Student: Which surface of the target does the binder cover? The target is the toxin CcdB from Acetobacteraceae: MQHDLFANPSRRSRPLYPLIVALQANIVGGESEMIAPLTPVTPGTPITRLLPIVEHGGGRYAVMFPLMTNLSARLLRHPVGSIAHYRDDLTRALDWLFFGI

The starting nanobody is: DVQLQESGGGSVQAGGSLTLSCTASGLALRFLNIGWYRQAPGKERELIATITLGGKTYYKDSVQGRFIITRDNTGDNTKSTVTLQMNRLKPEDTAVYYCNTPDPVFDDQTWGQGTRVTVSS

Structure prediction before any mutation:
């Protein structure tokens, strides 16, 4: 589950945020999961360690750590991919967000 | 969550212009997709313009060509501003105007007080 990608469950926001990523360590468990939405990269997308850029399915996406939230784990049933190979970039975003390093 | 505040409303004659501002307290207006909405008396609130974090814009047909949404992300993360330049105003544009962001995964929007725009014929 950690670093798995899912289709955004919100039909309203899916055109802007087509994907979400599970960020919570699998050992933590529980009925909710911490996630961040992903949005397609455009030329105006800010370049910042809070927005790691990842590739999926031929597209480029920013992982929106400032918009991190939780949702019911039951909505995370059908992963469409994984960004686990970007773990170092994702960890740096969390370090910056929480510790300023 | 981001707290959004609207300003810049007022009264103007038809054909006039106004500029509305949306400012944020908290982390990141600059990281949000922002929409301007309006609600005329007795009508439902309607989305009229959006701007993505990357600067792409969309307009409802009724305001296309007259309204311009822009964003200014200069300064630190707590001082970003989104504006709505409203030109060639019509009496039909009279409404309370709100800025808001769609929740990325939930319908979890909290609306501010808005800013009132009155256009006299």
């Amino acid at each position: 589950m950690q670093h798995d990608l899912f289709a955004n469950p919100s039909r309203r926001s899916r055109p802007l945020y087509p994907l979400i990523v599970a960020l919570q360590a699998n050992i933590v468990g529980g009925e909710s999961e911490m996630i961040a939405p992903l949005t397609p990269v455009t030329p105006g997308t800010p370049i910042t360690r809070l927005l790691p850029i990842v590739e999926h399915g031929g597209g480029r996406y920013a992982v929106m750590f400032p918009l991190m939230t939780n949702l019911s784990a039951r909505l995370l049933r059908h992963p469409v991919g994984s960004i686990a190979h970007y773990r170092d970039d994702l960890t740096r975003a969390l370090d910056w967000l929480f510790f300023g390093i | 969550d981001v707290q959004l505040q609207e300003s810049g409303g007022g009264s103007v004659q038809a054909g006039g212009s106004l500029t509305l501002s949306c400012t944020a307290s908290g982390l990141a207006l600059r990281f949000l997709n922002i929409g301007w909405y309006r609600q005329a008396p007795g009508k439902e609130r309607e989305l009229i313009a959006t701007i993505t974090l990357g600067g792409k814009t969309y307009y409802k047909d009724s305001v296309q060509g007259r309204f311009i949404i822009t964003r200014d992300n200069t300064g630190d993360n707590t001082k970003s501003t989104v504006t709505l330049q409203m030109n060639r105003l019509k009496p039909e544009d009279t409404a309370v105007y709100y800025c808001n962001t769609p929740d990325p995964v939930f319908d979890d929007q909290t609306w501010g007080q808005g800013t009132r725009v009155t256009v006299s014929s």

Tutor: The site combines loops, strands and a bit of helix, with both polar and hydrophobic side chains. All structures and binding effects here come from computation rather than measurement. Numbering runs sequentially along each chain, without an antibody scheme, and substitutions always refer to the nanobody. The starting design, our initial running best, has no reliable placement on the target.

Student: What does P104T/F106L in CDR3 do?

Tutor: It is predicted to destabilize the complex. It trades a rigid proline and an aromatic ring for threonine and leucine, but neither design docks convincingly, so contacts cannot explain the loss.

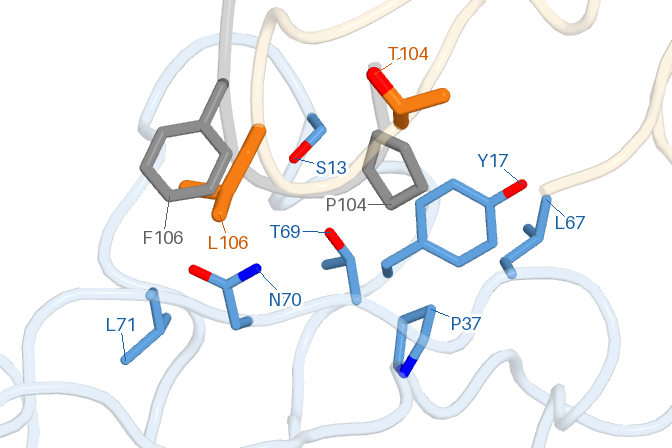
P104T/F106L near target Y17, P37 and T69, with old side chains gray, new ones orange and target residues blue. Each close-up shows one of several predicted models, with close polar atoms joined by dashes; the text counts only contacts that most of the models share.

Student: And P102Y, in the same loop?

Tutor: The predicted effect is negative. The binding position is uncertain with either residue, leaving no contacts to compare.

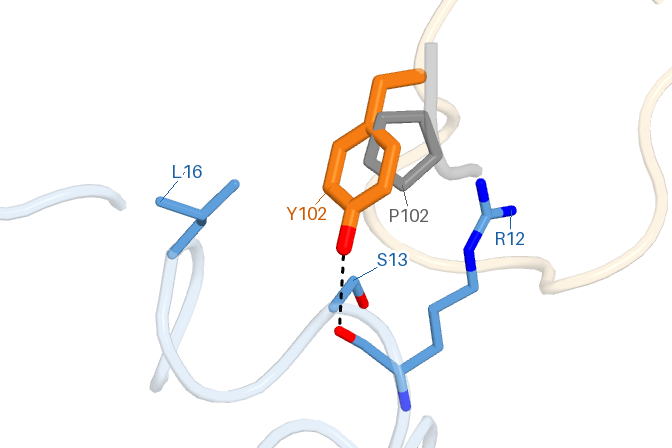
P102Y beside target R12, S13 and L16.

Student: What about F106R alone?

Tutor: This variant is predicted to bind more tightly and becomes the running best. A defined pose appears, with R106 hydrogen-bonding to target T69 and the backbone of target N70. Arginine probably helps by offering hydrogen-bond donors that phenylalanine's side chain lacks.

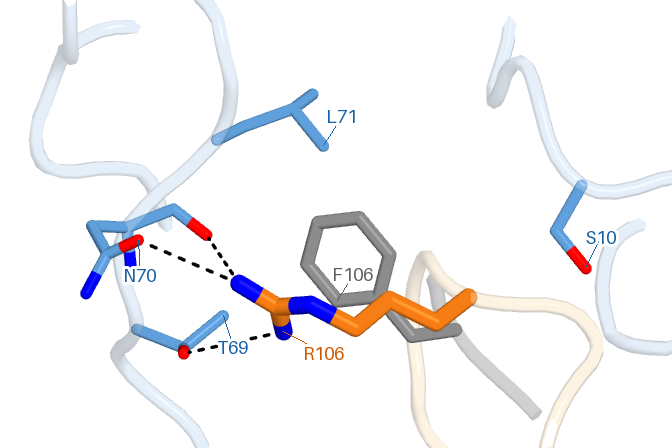
F106R with target T69, N70 and L71.

Student: How does R30K/G54N/P104R, spanning all three CDRs, fare?

Tutor: It comes out far behind in the prediction, with no dependable pose. In the running best, R30 has no steady partner and G54 grazes target T42, G44 and T45. P104 rests against target Y17 and P37, its backbone hydrogen-bonding to target N8 and S13. Losing that proline is a plausible cause, though it is not isolated.

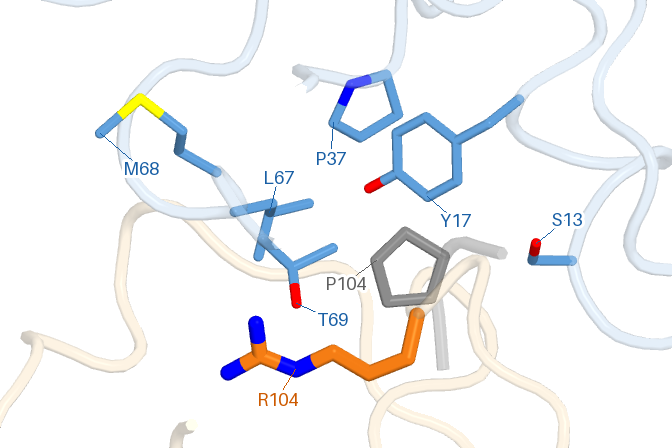
P104R near target S13, Y17 and P37.

Student: What happens with G54K/P104L?

Tutor: The variant is predicted to bind much more weakly, and its placement is again unclear. Leucine keeps position 104 hydrophobic but lacks proline's backbone constraint, while lysine may crowd the target loop that G54 skims. Either could be responsible.

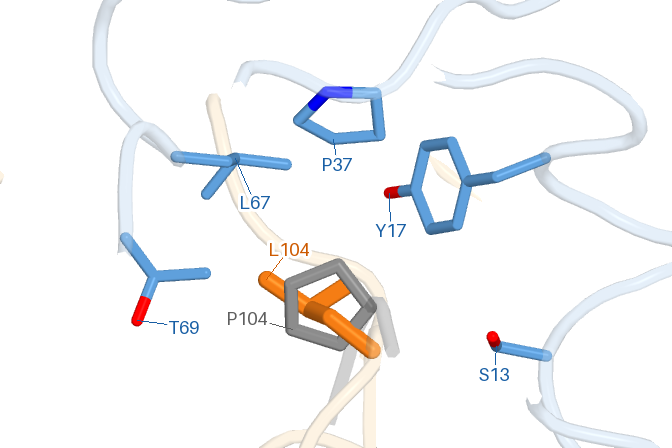
P104L near target Y17, P37 and L67.

Student: And L32F/L53V/G54N, in CDR1 and CDR2?

Tutor: The predicted effect is strongly negative. The running best sets L32 against target L67, and L53 against target P46 and M64, whereas this variant has no trustworthy pose. Valine may be too short to reach, or replacing the flexible glycine may distort CDR2.

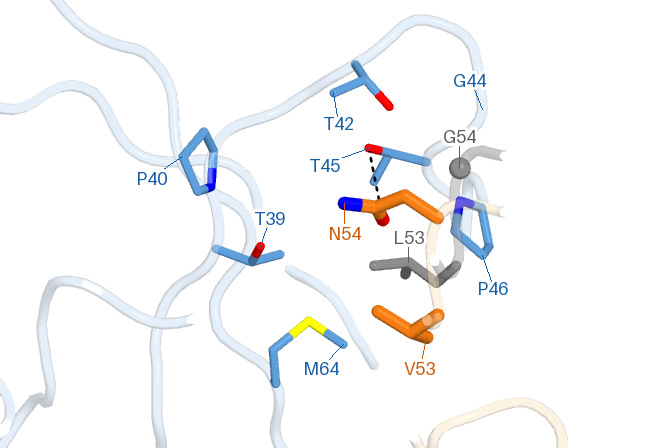
L53V/G54N near target T45, P46 and M64.

Student: How about L32F/N33R, both in CDR1?

Tutor: The prediction is essentially unchanged, so the running best stays. F32 meets target L67 as leucine does. R33 keeps asparagine's contact with target L16 but loses its hydrogen bond to target Y17. This suggests that L32F is not the main problem in the previous variant.

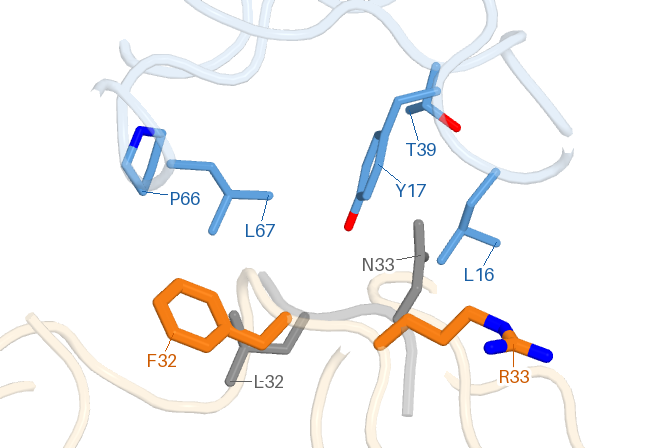
L32F/N33R with target L16, Y17 and L67.

Student: What does G54L/P104I give?

Tutor: It is predicted to destabilize the complex severely. No clear pose remains to replace proline's contacts with target Y17 and P37. Glycine and proline both shape loops in ways other residues cannot, but since they change together, their roles stay entangled.

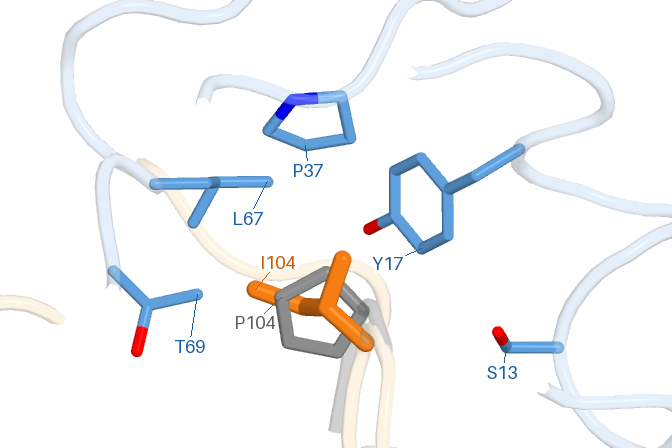
P104I near target Y17, P37 and L67.

Student: And V105I/R106F in CDR3?

Tutor: That variant comes out behind in the prediction, without a settled pose. In the running best, V105 nestles against target I35 and L71. Isoleucine might fit there less well, but removing arginine's hydrogen bonds to target T69 and N70 seems the likelier cause, given F106R's result.

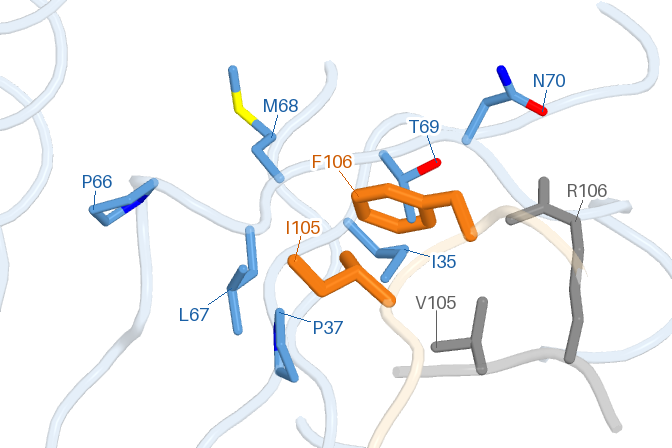
V105I/R106F laid onto the earlier design's pose, near target I35, T69 and N70.

Student: What is the result for L53F/P102Y, in CDR2 and CDR3?

Tutor: The pair is predicted to stabilize the complex and is carried forward. The larger F53 keeps leucine's contacts with target P46 and M64 and adds T39 and T45. Position 102 switches from target L16 to R12, where a ring can lie along the arginine. Binder F31 also gains target L67, while binder P104 loses its backbone bond to target S13. P102Y alone is unfavorable in the starting design, so either context matters or F53 supplies the gain.

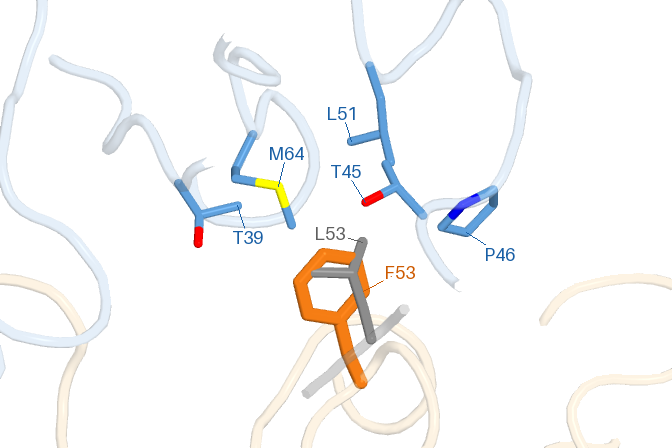
L53F with target T39, T45, P46 and M64.

Student: What about T52I in CDR2 together with D103I/Q109E in CDR3?

Tutor: The predicted effect is positive, making this the running best. Neither T52 nor Q109 has a steady partner, but I52 meets the hydrophobic target L16, and the acidic E109 forms a salt bridge with target R12. Position 103 gives up a backbone bond to target S13 and only brushes target L67. Binder V105 now bonds to S13 and reaches target I20, though F31, N33 and P104 of the binder each lose a contact. No single substitution can claim the gain.

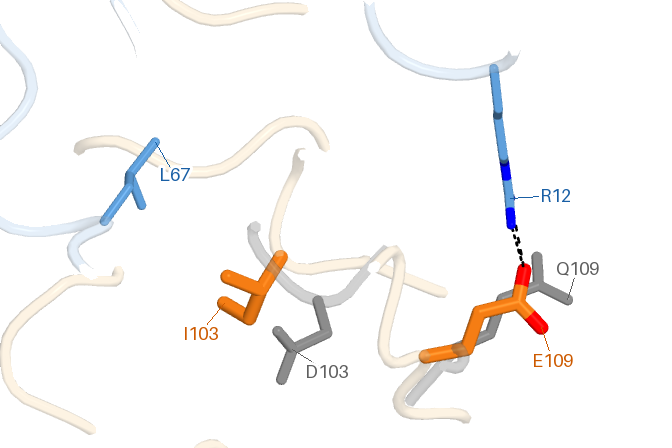
D103I/Q109E near target R12 and L67, with the old binder laid onto the new pose.

Student: And F31W/Y58N, in CDR1 and CDR2?

Tutor: It comes out ahead in the prediction, and both substitutions are kept. Like phenylalanine, W31 lies against target L51 and P66, but it exchanges target M64 for L50. Binder V105 also picks up target N8. Position 58 has no steady contact either way, so the broader ring on a hydrophobic patch is the likelier, though unproven, explanation.

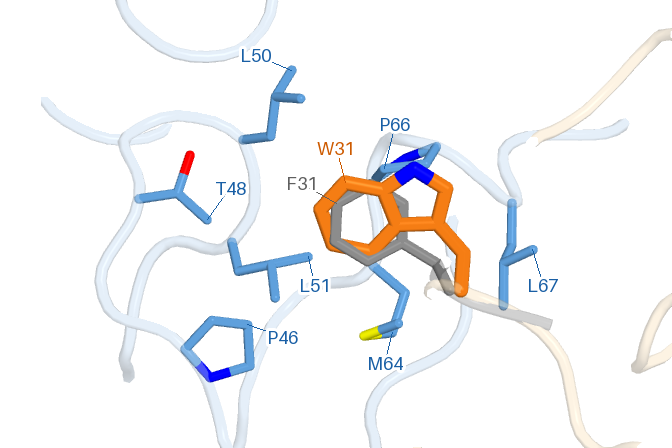
F31W with target L50, L51, M64 and P66.

Student: How does W31F/Y102I do?

Tutor: It is predicted to bind far more weakly, and the docking becomes uncertain. The variant shrinks the ring on target L50, L51 and P66 and removes the tyrosine lying against target R12 and S13, so either site could account for the drop.

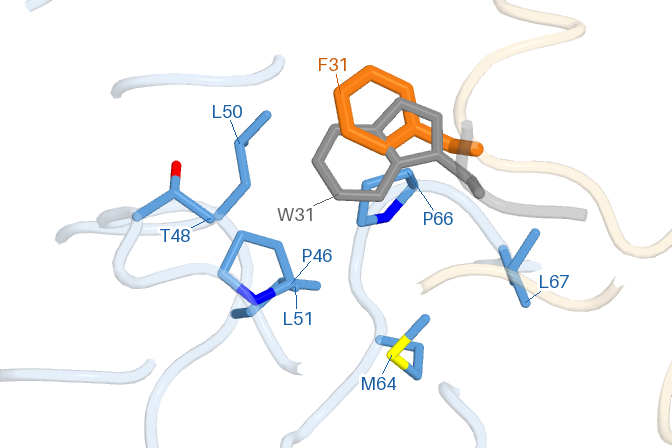
W31F near target L50, L51 and P66.

Student: And W31F/I52L/Y102I?

Tutor: This too falls far behind the running best in the prediction, with no reliable pose. I52L reshapes the side chain facing target L16, but the other substitutions already do badly without it, so we learn little about leucine.

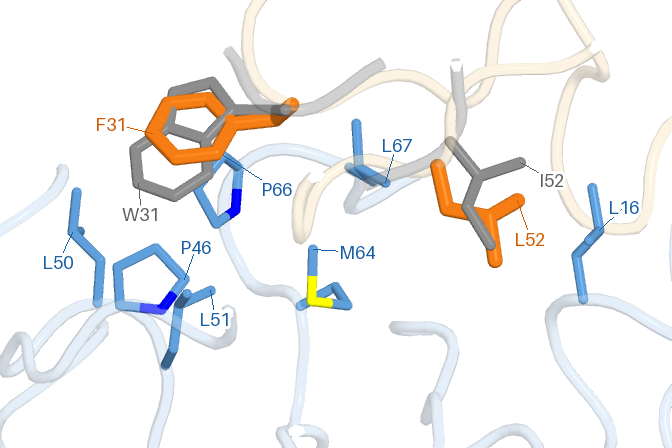
W31F/I52L near target L16, L50 and P66.

Student: What does V105P/E109F do in CDR3?

Tutor: A large destabilization is predicted, and no definite pose survives. V105 sits among target N8, P9, I20, I35 and L71, with a backbone hydrogen bond to S13. Proline has no amide hydrogen to donate and may bend the loop, while phenylalanine cannot form the salt bridge with target R12.

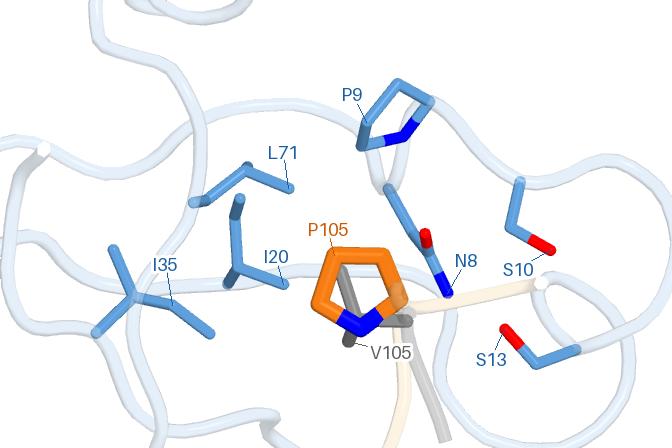
V105P near target S13, I20, I35 and L71.

Student: What about W31F/Y102P?

Tutor: The predicted effect is strongly negative. F31 keeps target L51 and P66 but loses L50. P102 still touches target R12 and S13 and adds L16, which binder I52 loses. Binder L32 and N33 gain contacts, while P104 and V105 lose some. Touching the same target residues, it seems, does not guarantee an equally good fit.

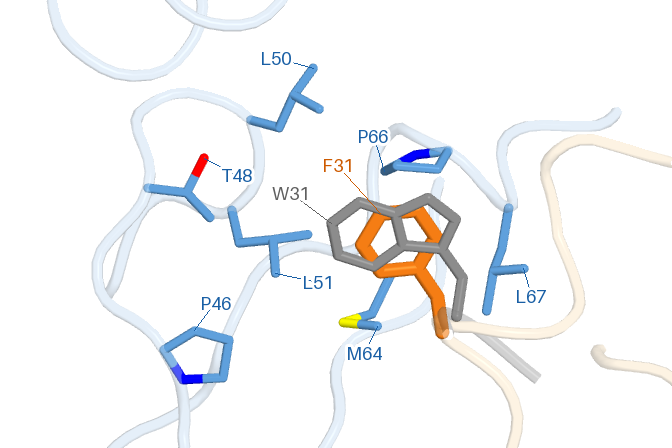
W31F beside target L50, L51 and P66.

Student: And W31M/E109Y?

Tutor: Binding is predicted to be much weaker. Methionine retains only target P66, and tyrosine replaces the salt bridge to target R12 with a hydrogen bond. Binder I52 also loses target L16, and binder D107 its hydrogen bond to target S13. Reduced hydrophobic coverage and lost charge pairing may both contribute.

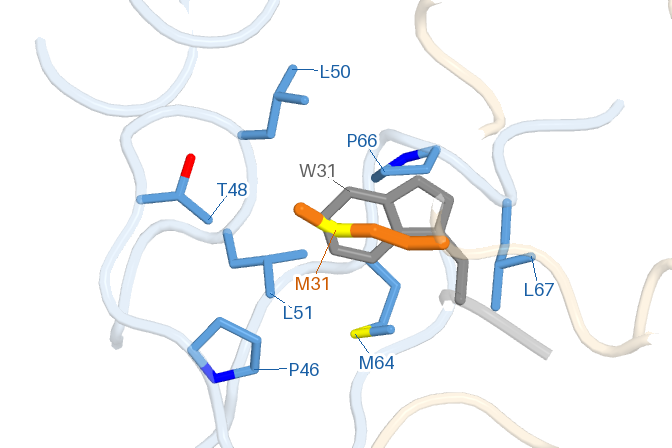
W31M with target L50, L51 and P66.

Student: How does N58Y/Y102P fare?

Tutor: It comes out far behind in the prediction. Position 58 still has no steady partner, which points toward the proline. P102 again adds target L16 as binder I52 loses it. Binder F53 loses target T39 and binder V105 loses target N8, although CDR1 gains contacts. Because W31 is retained, this suggests that Y102 matters in the present context.

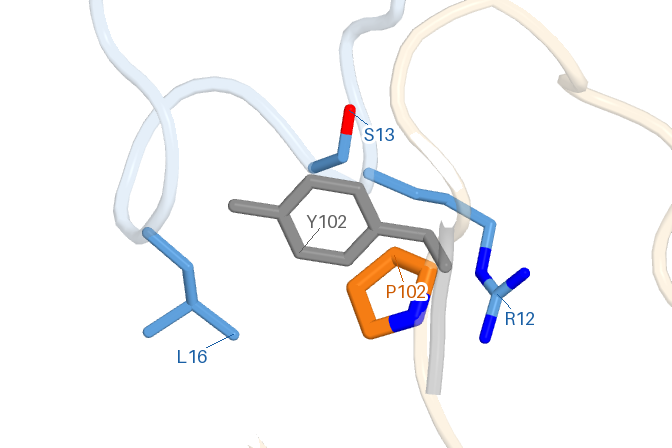
Y102P near target R12, S13 and L16, with the old binder laid onto the new pose.

Student: And F53K/V105S/R106L?

Tutor: It is predicted to destabilize the complex greatly, leaving no credible pose. Lysine brings charge to the ring's largely hydrophobic site at target P46, L51 and M64. Serine is small and polar for target I20 and I35, and leucine's side chain cannot hydrogen-bond to target N70. Their separate costs are unknown.

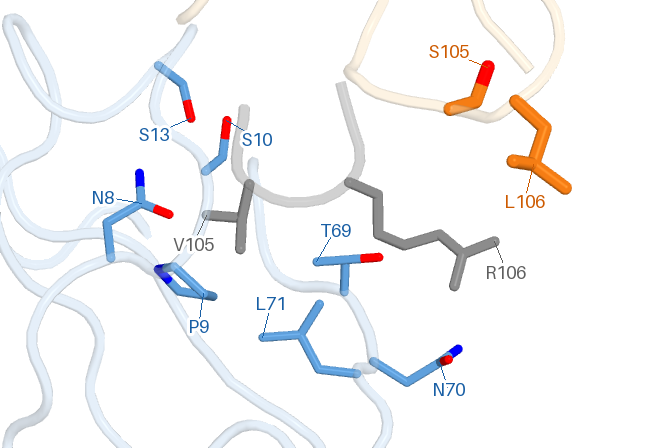
V105S/R106L laid onto the earlier design's pose, near target N8, T69, N70 and L71.

Student: Which design is best overall?

Tutor: The one carrying F31W/T52I/L53F/Y58N/P102Y/D103I/F106R/Q109E. It is predicted to bind far more tightly than the start, although its modelled interface is only moderately certain. Its sequence is: DVQLQESGGGSVQAGGSLTLSCTASGLALRWLNIGWYRQAPGKERELIATIIFGGKTNYKDSVQGRFIITRDNTGDNTKSTVTLQMNRLKPEDTAVYYCNTYIPVRDDETWGQGTRVTVSS

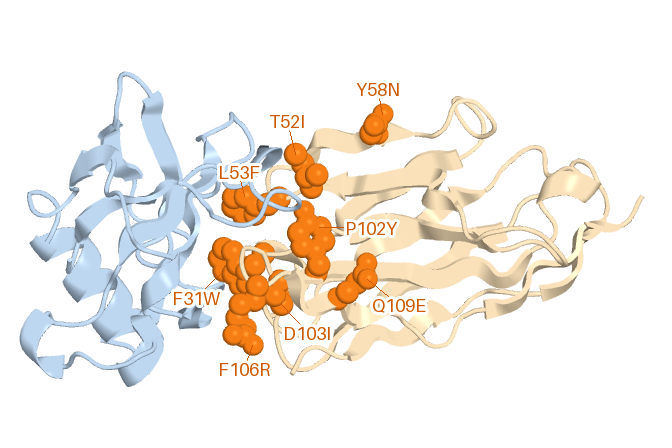
The whole final complex, with the target pale blue, the binder pale orange and side chains that differ from the start as orange spheres.

Student: So what does this target want from a binder?

Tutor: The predictions favor large aromatic side chains on its hydrophobic patch: binder W31 on target L50, L51 and P66, and binder F53 on target T39, P46, L51 and M64. Compact hydrophobic residues suit other spots, with binder I52 on target L16, P104 on target Y17 and L67, and V105 on target I20, I35 and L71.

At the polar positions they favor complementary partners. Binder R106, the only gain isolated by a single substitution, hydrogen-bonds to target N70. Binder Y102, D107 and E109 surround target R12 with a ring and negative charge, and D107 also bonds to target S10 and S13. Binder positions 32 and 33 appear more tolerant.

The predictions argue against shrinking the aromatic residues, making the hydrophobic anchors polar, removing R106 or E109, placing proline at 105, or replacing G54 and P104. Those warnings rest mostly on combined substitutions, so they are firmer for the combinations than for any one position.